# Substitutions in a minibinder against a Knr4/Smi1-like protein

The target is a Knr4/Smi1-like domain-containing protein from Flavobacteriales.

Target sequence: MIDFEIENKLITSDELHEFEVKTGISLPQDYKEHMLKYNGGSPLSYDLYFGEPDEGILLSGFKSIKYGTSLVEQKDYLPPKYLSIGYTETGYLAMSLDEKEYGNIFIYYSEAELALLAPSFTEFLEGLVDYPDLFL

Starting binder, the first template: MAEVLRTLRKYLRPEILRASSEAGLKDFEKNKKRLVREFTKKWVEKLGEKYADVVRNFIKFYIDQWKKRNQ

Folding the sequences together gives this model.
């Protein structure tokens, strides 16, 4: 399992529920479990790749519900019902709240060309592989 | 995108890590803002404006990685 460091301060389950009520968003359960543990967080390793290292995506970290870079701060060029949840070496991560692909994880860049990475937050994390020292 | 990523990893990453080490941890946030601005300008001139966000994210990523490994 990937270890994360807490970015700022943990949220409570009440604070997570308040976020969902205030925003009208219903978050996938596996993502909420991560947020209760880490409130976003950054991985301890900067060498976590999704895909083969030569072209793979390096994970930087995830946005917070509260007490940090908030989920609601970024809305540019994403379709409705897509939530920007994190960062990579070069781009951004989005999670779909659309019923047809609920919980799917995408990478996108400045033009919102969404590319599917994984069908869920859990499967995205399980697809990460630590390849230390590749740039040596 | 793959060719651009390989170019950044081969040429820009070593420059950023060296510049971060030369700047050190004193006044880190001020130096980070300066390095991001300087390297983004240089590399956007090489690669084109459509890669500005990619280049900026790349620079920030490796400056932050350097800090994490050296504090």
């Amino acid at each position: 399992m990937i270890d994360f460091e807490i970015e700022n301060k943990l949220i409570t389950s009440d604070e997570l529920h308040e976020f969902e009520v205030k925003t009208g968003i219903s978050l996938p359960q596996d993502y909420k479990e991560h947020m209760l543990k880490y409130n976003g967080g950054s991985p301890l390793s900067y060498d976590l790749y999704f895909g083969e290292p030569d072209e793979g995506i390096l994970l930087s970290g995830f946005k917070s519900i509260k007490y940090g870079t908030s989920l609601v701060e970024q809305k540019d060029y994403l379709p409705p019902k897509y939530l920007s949840i994190g960062y990579t070496e070069t781009g951004y991560l989005a999670m779909s709240l659309d019923e047809k692909e609920y919980g799917n994880i995408f990478i996108y860049y400045s033009e919102a060309e969404l590319a599917l990475l994984a069908p869920s937050f859990t499967e995205f994390l399980e697809g990460l592989v630590d390849y230390p020292d590749l740039f040596l | 995108m793959a060719e651009v990523l390989r170019t950044l990893r081969k040429y820009l990453r070593p420059e950023i890590l060296r510049a971060s080490s030369e700047a050190g941890l004193k006044d880190f946030e001020k130096n980070k803002k300066r390095l991001v601005r300087e390297f983004t300008k240089k590399w956007v001139e090489k690669l084109g404006e459509k890669y500005a966000d990619v280049v900026r994210n790349f620079i920030k990523f490796y400056i932050d990685q350097w800090k994490k490994r050296n504090q």

All structures and binding outcomes here are computed predictions, not measurements.

## Design 1

Problem: With L12A+Y62K, does the binder become less sticky toward the target?

Solution: No, it is predicted to become stickier. In binder helix 3, Tyr62 hydrogen-bonds to and rests against target Glu89, whereas Lys62 forms a salt bridge with it. Binder Asp53 also gains contact with target Tyr92. Charge pairing plausibly helps, although L12A, in helix 1 and without steady target contact, may contribute. This design becomes the template.

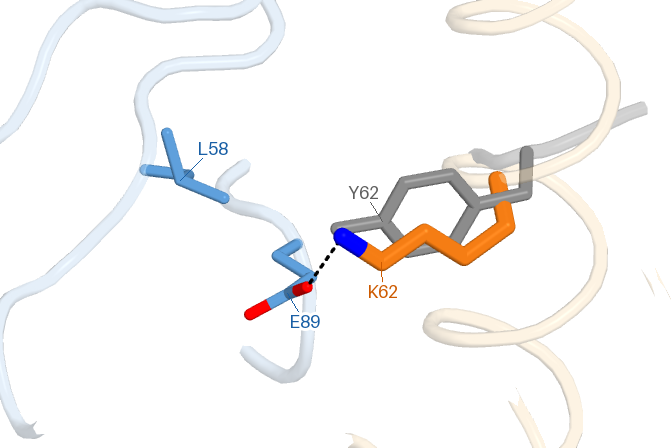
Y62K beside target Leu58 and Glu89, with the old side chain gray, the new one orange and target residues blue. Only one of the repeated predictions is pictured each time, with dashes for its possible hydrogen bonds; the text goes by what most predictions agree on, which may be fewer bonds.

## Design 2

Problem: How does R6P+K50H affect the thermodynamic favorability of binding?

Solution: Predicted favorability drops sharply, and no reliable bound arrangement emerges. In the template, binder Arg6 has no steady target contact, and loop residue Lys50 only grazes target Glu111. Lost contacts explain little, but proline may disrupt helix 1. The template stays.

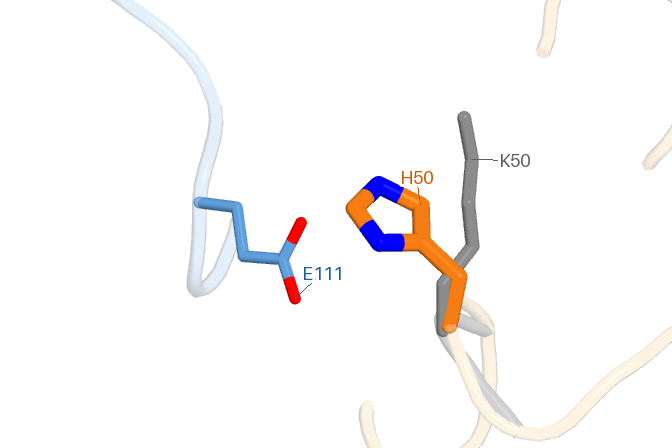
K50H near target Glu111, overlaid on the template's pose.

## Design 3

Problem: What happens to binding when the binder carries W43Y+D53E?

Solution: Binding is predicted to deteriorate. Binder Glu53 keeps the hydrogen bond and packing that Asp53 makes with target Tyr92, and binder Arg13 gains contact with target Leu136. These contacts do not explain the loss. Position 43 in helix 2 has no steady target partner, so shrinking its ring might instead affect the binder's fold. Neither substitution is kept.

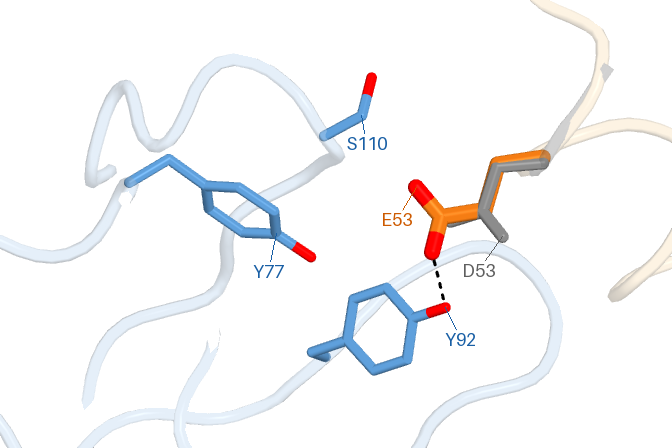
D53E with target Tyr77, Tyr92 and Ser110.

## Design 4

Problem: Does D53P+N57F make the binder less sticky?

Solution: Yes, far less in the prediction, which cannot place the binder reliably. In the template's helix 3, Asp53 and Asn57 hydrogen-bond to target Tyr92, and Asn57 also bonds to the backbone of target Thr90. Neither new side chain can make such bonds, and proline may distort the helix. The template is unchanged.

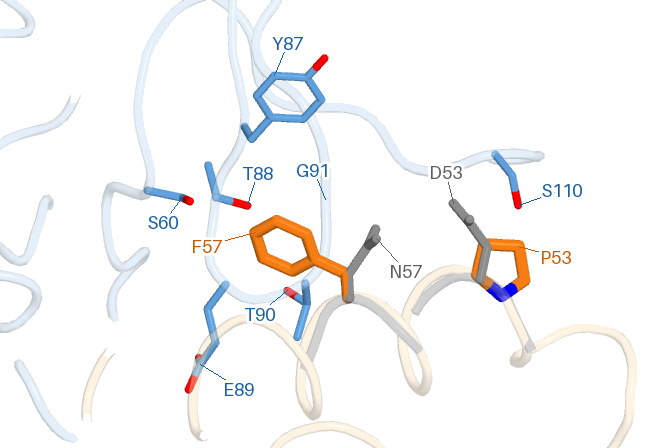
D53P+N57F overlaid on the template's pose, near target Tyr87, Thr90 and Ser110.

## Design 5

Problem: How is the favorability of binding affected by R9K+R13A?

Solution: Computed favorability falls steeply, leaving the pose uncertain. In the template's helix 1, Arg9 hydrogen-bonds to the backbone of target Pro53, Asp54 and Gly56 and pairs with target Glu89. Binder Arg13 pairs with target Asp133. Lysine lacks arginine's fan of hydrogen-bond donors, and alanine has no charge, so either could be costly. Both are dropped.

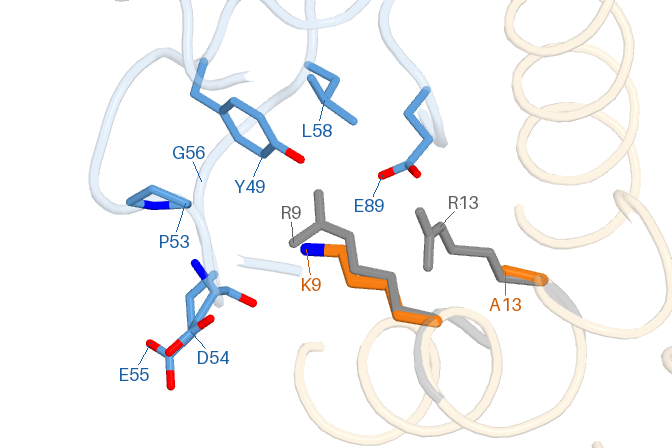
R9K+R13A overlaid on the template's pose, near target Pro53, Asp54, Gly56 and Glu89.

## Design 6

Problem: What happens to binding with F61Y+K68I?

Solution: Predicted binding deteriorates greatly, with no dependable complex. In the template's helix 3, Phe61 nestles among target Tyr46, Leu58, Ser60 and Glu89, while binder Lys68 pairs with target Glu5 and lies against target Tyr46. An added hydroxyl may fit poorly at position 61, and isoleucine cannot form the salt bridge. The template stays.

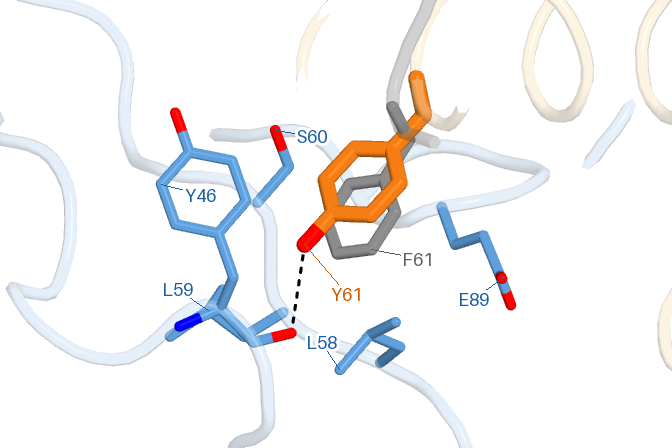
F61Y among target Tyr46, Leu58, Ser60 and Glu89.

## Design 7

Problem: With Q65R+K68R, is the binder less sticky?

Solution: Yes, it is modeled as less sticky. In binder helix 3, Gln65 hydrogen-bonds to target Asp47 and the backbone of target Tyr46. Arg65 trades these bonds for a salt bridge with Asp47, while binder Arg68 retains lysine's contacts. The lost backbone bond or the added bulk may outweigh the new charge pair. Neither substitution is kept.

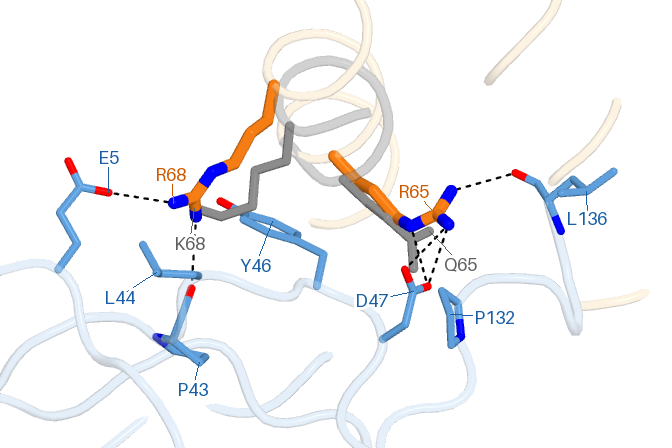
Q65R+K68R with target Glu5, Tyr46 and Asp47.

## Design 8

Problem: How does R9N+F61I affect the favorability of binding?

Solution: It is predicted to fall a long way, and the binder finds no convincing placement. Binder Asn9 is neutral and probably too short to link the target backbone around Gly56 with target Glu89, as arginine does. Binder Ile61 lacks the flat ring that lies against target Tyr46 and Leu58. Either loss could matter, and the template stands.

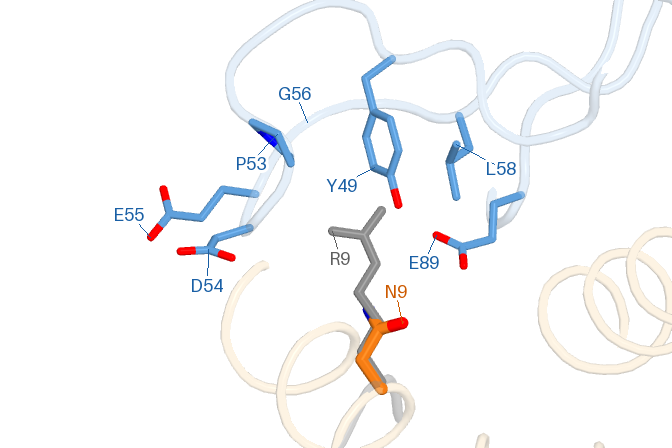
R9N overlaid on the template's pose, near target Pro53, Gly56 and Glu89.

## Design 9

Problem: What happens to binding when the binder carries R9H+R69Y?

Solution: Binding is expected to deteriorate severely, with no trustworthy pose. Histidine is shorter than binder Arg9 and mostly neutral. In helix 3, tyrosine cannot reproduce the salt bridges from binder Arg69 to target Asp47 and Asp133. Removing positive charge probably suits this acidic surface poorly. Both substitutions are dropped.

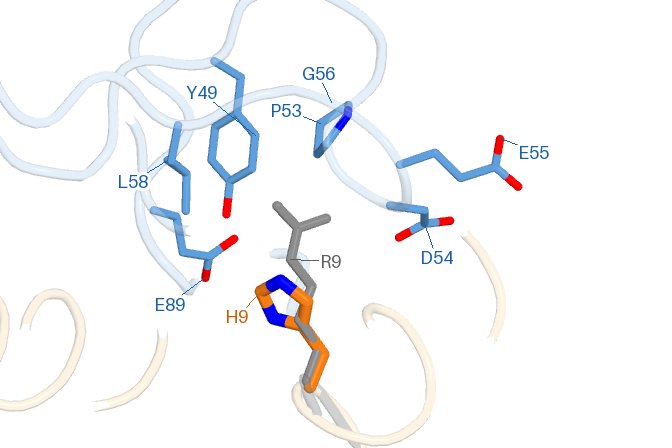
R9H overlaid on the template's pose, near target Asp54, Glu55 and Glu89.

## Design 10

Problem: Does K32R+K68R make the binder less sticky?

Solution: Yes, predicted stickiness is much lower. Binder position 32, in helix 2, has no steady target contact before or after. Binder Arg68, like lysine, pairs with target Glu5 and rests on target Tyr46, and binder Leu5 gains contact with target Thr90. The contacts leave this large loss unexplained. The template stays.

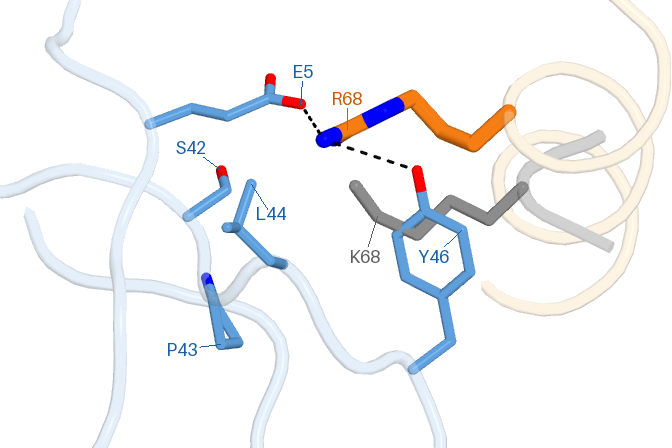
K68R with target Glu5, Pro43, Leu44 and Tyr46.

## Design 11

Problem: How is the thermodynamic favorability of binding affected by K32R+I59V?

Solution: Predicted favorability goes up. Neither binder position touches the target steadily, before or after, so contacts offer no explanation. The smaller Val59 might adjust how helix 3 sits within the binder. Since Design 10 shares K32R, the accompanying substitution appears to make the difference. This design becomes the template.

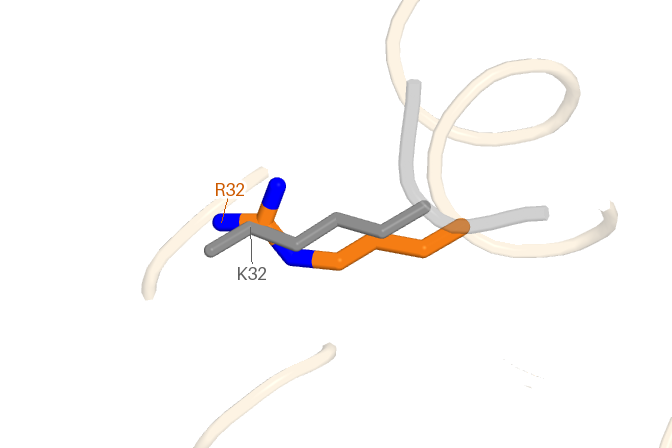
K32R, with no target residue close enough to draw.

## Design 12

Problem: What happens to binding with D53W+N57R?

Solution: Modeled binding deteriorates sharply, and the binder's placement becomes uncertain. In the template, Asp53 fits against target Tyr92 and Ser110, while binder Asn57 hydrogen-bonds to target Thr90 and Tyr92. Much larger side chains probably crowd this close polar fit. Neither is kept.

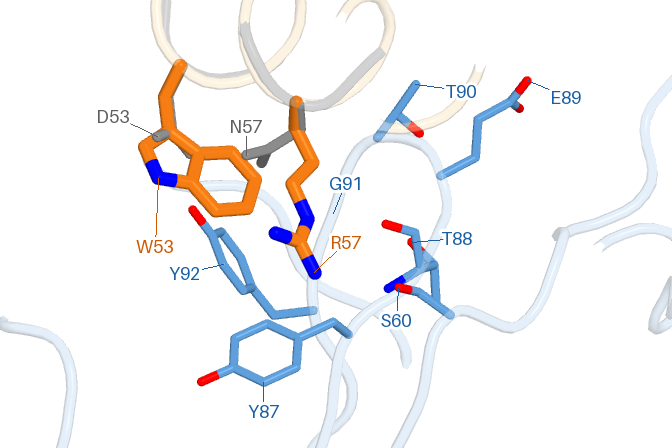
D53W+N57R overlaid on the template's pose, near target Tyr87, Thr90 and Tyr92.

## Design 13

Problem: With F58Y+K68V, does the binder become less sticky?

Solution: Yes, it is predicted to be far less sticky. In binder helix 3, Tyr58 keeps phenylalanine's contacts with target Glu89 and Thr90, and binder Val68 still touches target Tyr46. However, the binder shifts: its Arg9 loses a hydrogen bond to the backbone of target Asp54, and its Asn57 loses its bond to target Tyr92. Either substitution may cause the shift. The template stands.

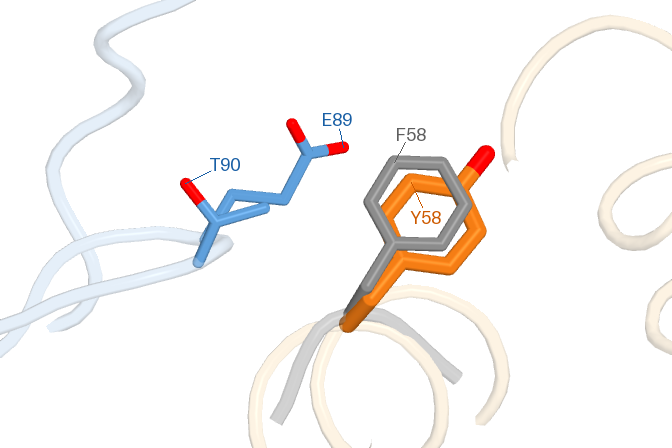
F58Y beside target Glu89 and Thr90.

## Design 14

Problem: How does K50M+Y51F affect the favorability of binding?

Solution: Computed favorability plunges, and no reliable complex emerges. In the template, loop residue Lys50 only brushes target Glu111, and binder Tyr51 has no steady target contact. Direct contacts therefore explain little, though losing a charge and a hydroxyl might unsettle the loop leading into helix 3. Both substitutions are dropped.

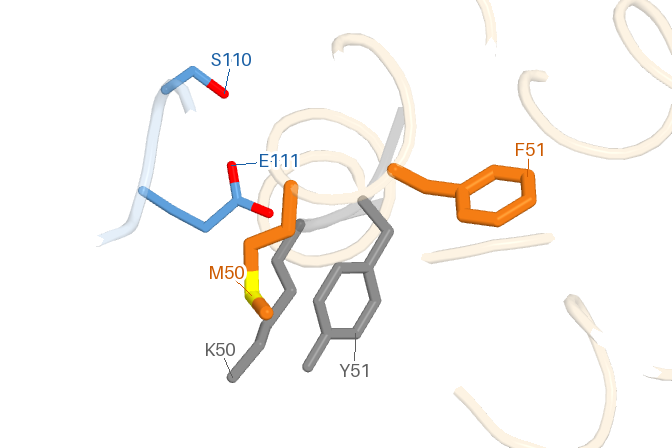
K50M+Y51F overlaid on the template's pose, near target Ser110 and Glu111.

## Design 15

Problem: What happens to binding when the binder carries D53H+K68V?

Solution: Predicted binding deteriorates greatly. Binder His53 still touches target Ser110 but loses aspartate's hydrogen bond and packing with target Tyr92. Binder Asn57 also loses its bond to the backbone of target Thr90. This weakened network may be responsible, though binder Val68, still against target Tyr46, also gives up a positive charge. The template stays.

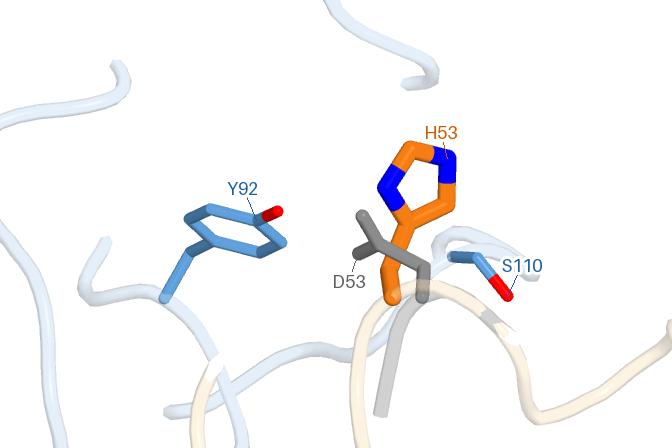
D53H beside target Tyr92 and Ser110.

## Design 16

Problem: Does D53E+K68R make the binder less sticky?

Solution: Yes, it is predicted to be less sticky. Yet binder Glu53 adds a hydrogen bond to target Ser110, and binder Arg68 adds a salt bridge with target Glu5 and bonds to the backbone of target Pro43 and Leu44. These gains do not explain the result, although holding longer side chains in place may carry a cost. Neither substitution is kept.

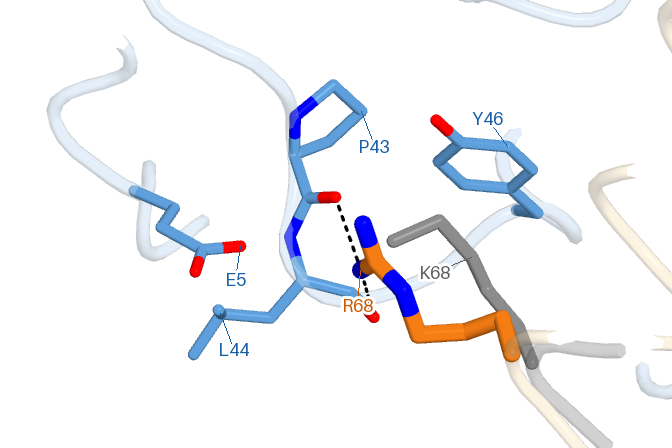
K68R near target Glu5, Pro43, Leu44 and Tyr46.

## Design 17

Problem: How is the favorability of binding affected by N57R+Q65F?

Solution: It drops steeply in the prediction. Binder Arg57 reaches target Tyr87 and the backbone of target Thr88, but lacks asparagine's hydrogen bonds to target Thr90 and Tyr92. Binder Phe65 lies against target Tyr46 and Leu136 without glutamine's hydrogen bonds. The new contacts seem a poor exchange for well-placed amides. The template stands.

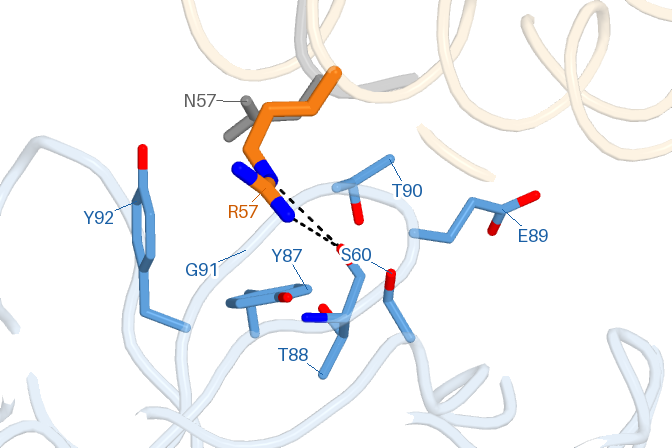
N57R with target Tyr87, Thr88, Thr90 and Tyr92.

## Design 18

Problem: What happens to binding with F58L+K68R?

Solution: Binding is expected to deteriorate severely. Binder Leu58 retains contact with target Glu89 and Thr90, and binder Arg68 bonds to the backbone of target Leu44. Elsewhere, binder Arg9 trades target Asp54 and Glu89 for target Glu55, and binder Asn57 loses its bond to target Thr90. This rearrangement may account for the loss. Both substitutions are dropped.

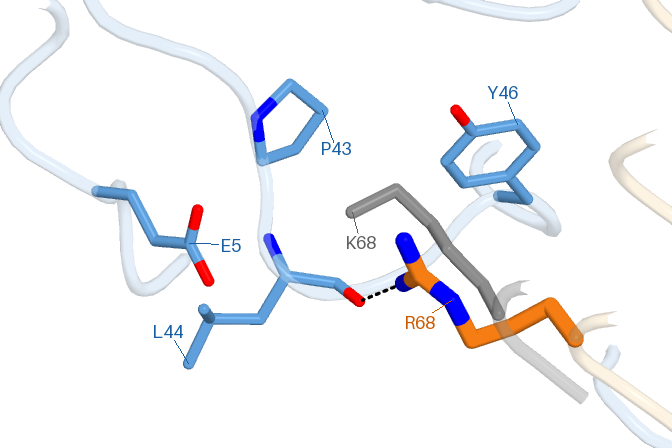
K68R alongside target Glu5, Pro43, Leu44 and Tyr46.

## Design 19

Problem: With L5I+R6H, does the binder become less sticky?

Solution: No, it is predicted to become stickier. In binder helix 1, Ile5 keeps leucine's contact with target Thr90 and also reaches target Tyr109. Binder His6 gives up arginine's salt bridge with target Glu55. Binder Lys68 gains a bond to the backbone of target Pro43, while binder Arg9 loses its bond to target Asp54. Better nonpolar packing may outweigh the losses, though neither substitution is tested alone. Both are kept.

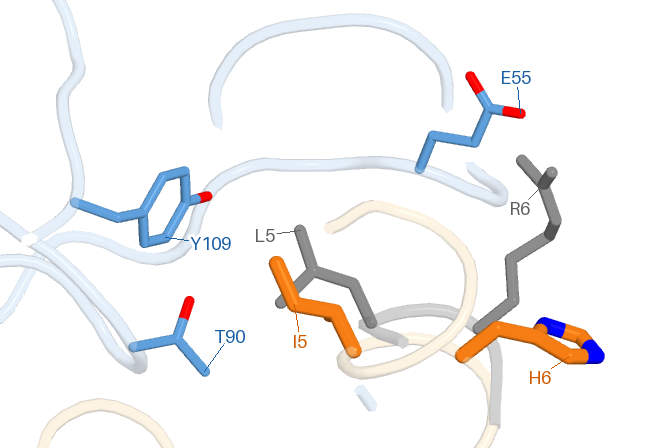
L5I+R6H with target Glu55, Thr90 and Tyr109.

## What this target wants from a binder

Design 19 is the best overall. It carries L5I+R6H+L12A+K32R+I59V+Y62K, has a confidently modeled interface, and is predicted to bind far better than the starting binder.

Final sequence: MAEVIHTLRKYARPEILRASSEAGLKDFEKNRKRLVREFTKKWVEKLGEKYADVVRNFVKFKIDQWKKRNQ

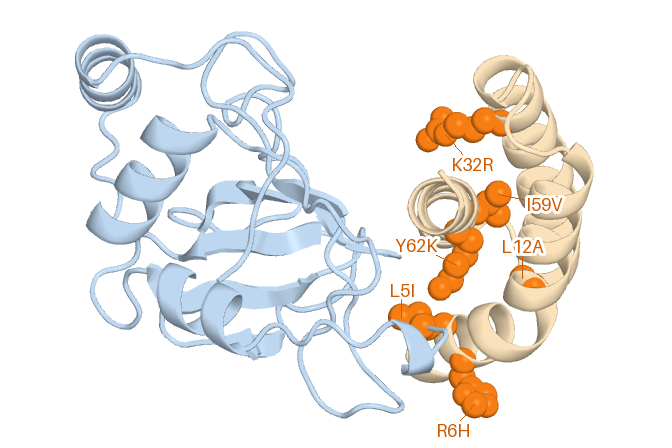
The final complex, with the target pale blue, the binder pale orange and side chains that differ from the start as orange spheres.

The predictions favor a binder that lays helix 3 across the target's acidic loops, supported by helix 1. Because substitutions come in pairs, preferences at single positions are inferences.

Positive charge is favored at specific places: binder Arg9 and Lys62 at target Glu89, and binder Arg69 at target Asp47. Arg9 also bonds to the target backbone, and every design replacing it is predicted to bind far worse. Polar side chains of the right length appear important too: binder Asp53 and Asn57 around target Thr90, Tyr92 and Ser110, and binder Gln65 at target Tyr46 and Asp47.

For packing, the predictions favor binder Ile5 and Val54 against target Thr90 and Tyr109, binder Phe58 against target Glu89 and Thr90, and binder Phe61 against target Tyr46 and Leu58. Lysine is favored at binder position 68, beside target Tyr46, since every design with arginine, valine or isoleucine there fares worse.

The predictions disfavor designs that put proline in the binder's helices, enlarge positions 53, 57 or 65, exchange Phe58 or Phe61 for tyrosine or an aliphatic residue, or strip the polar groups from Lys50 and Tyr51. They favor preserving the fit of the central hydrogen bonds and aromatic rings over simply adding contacts.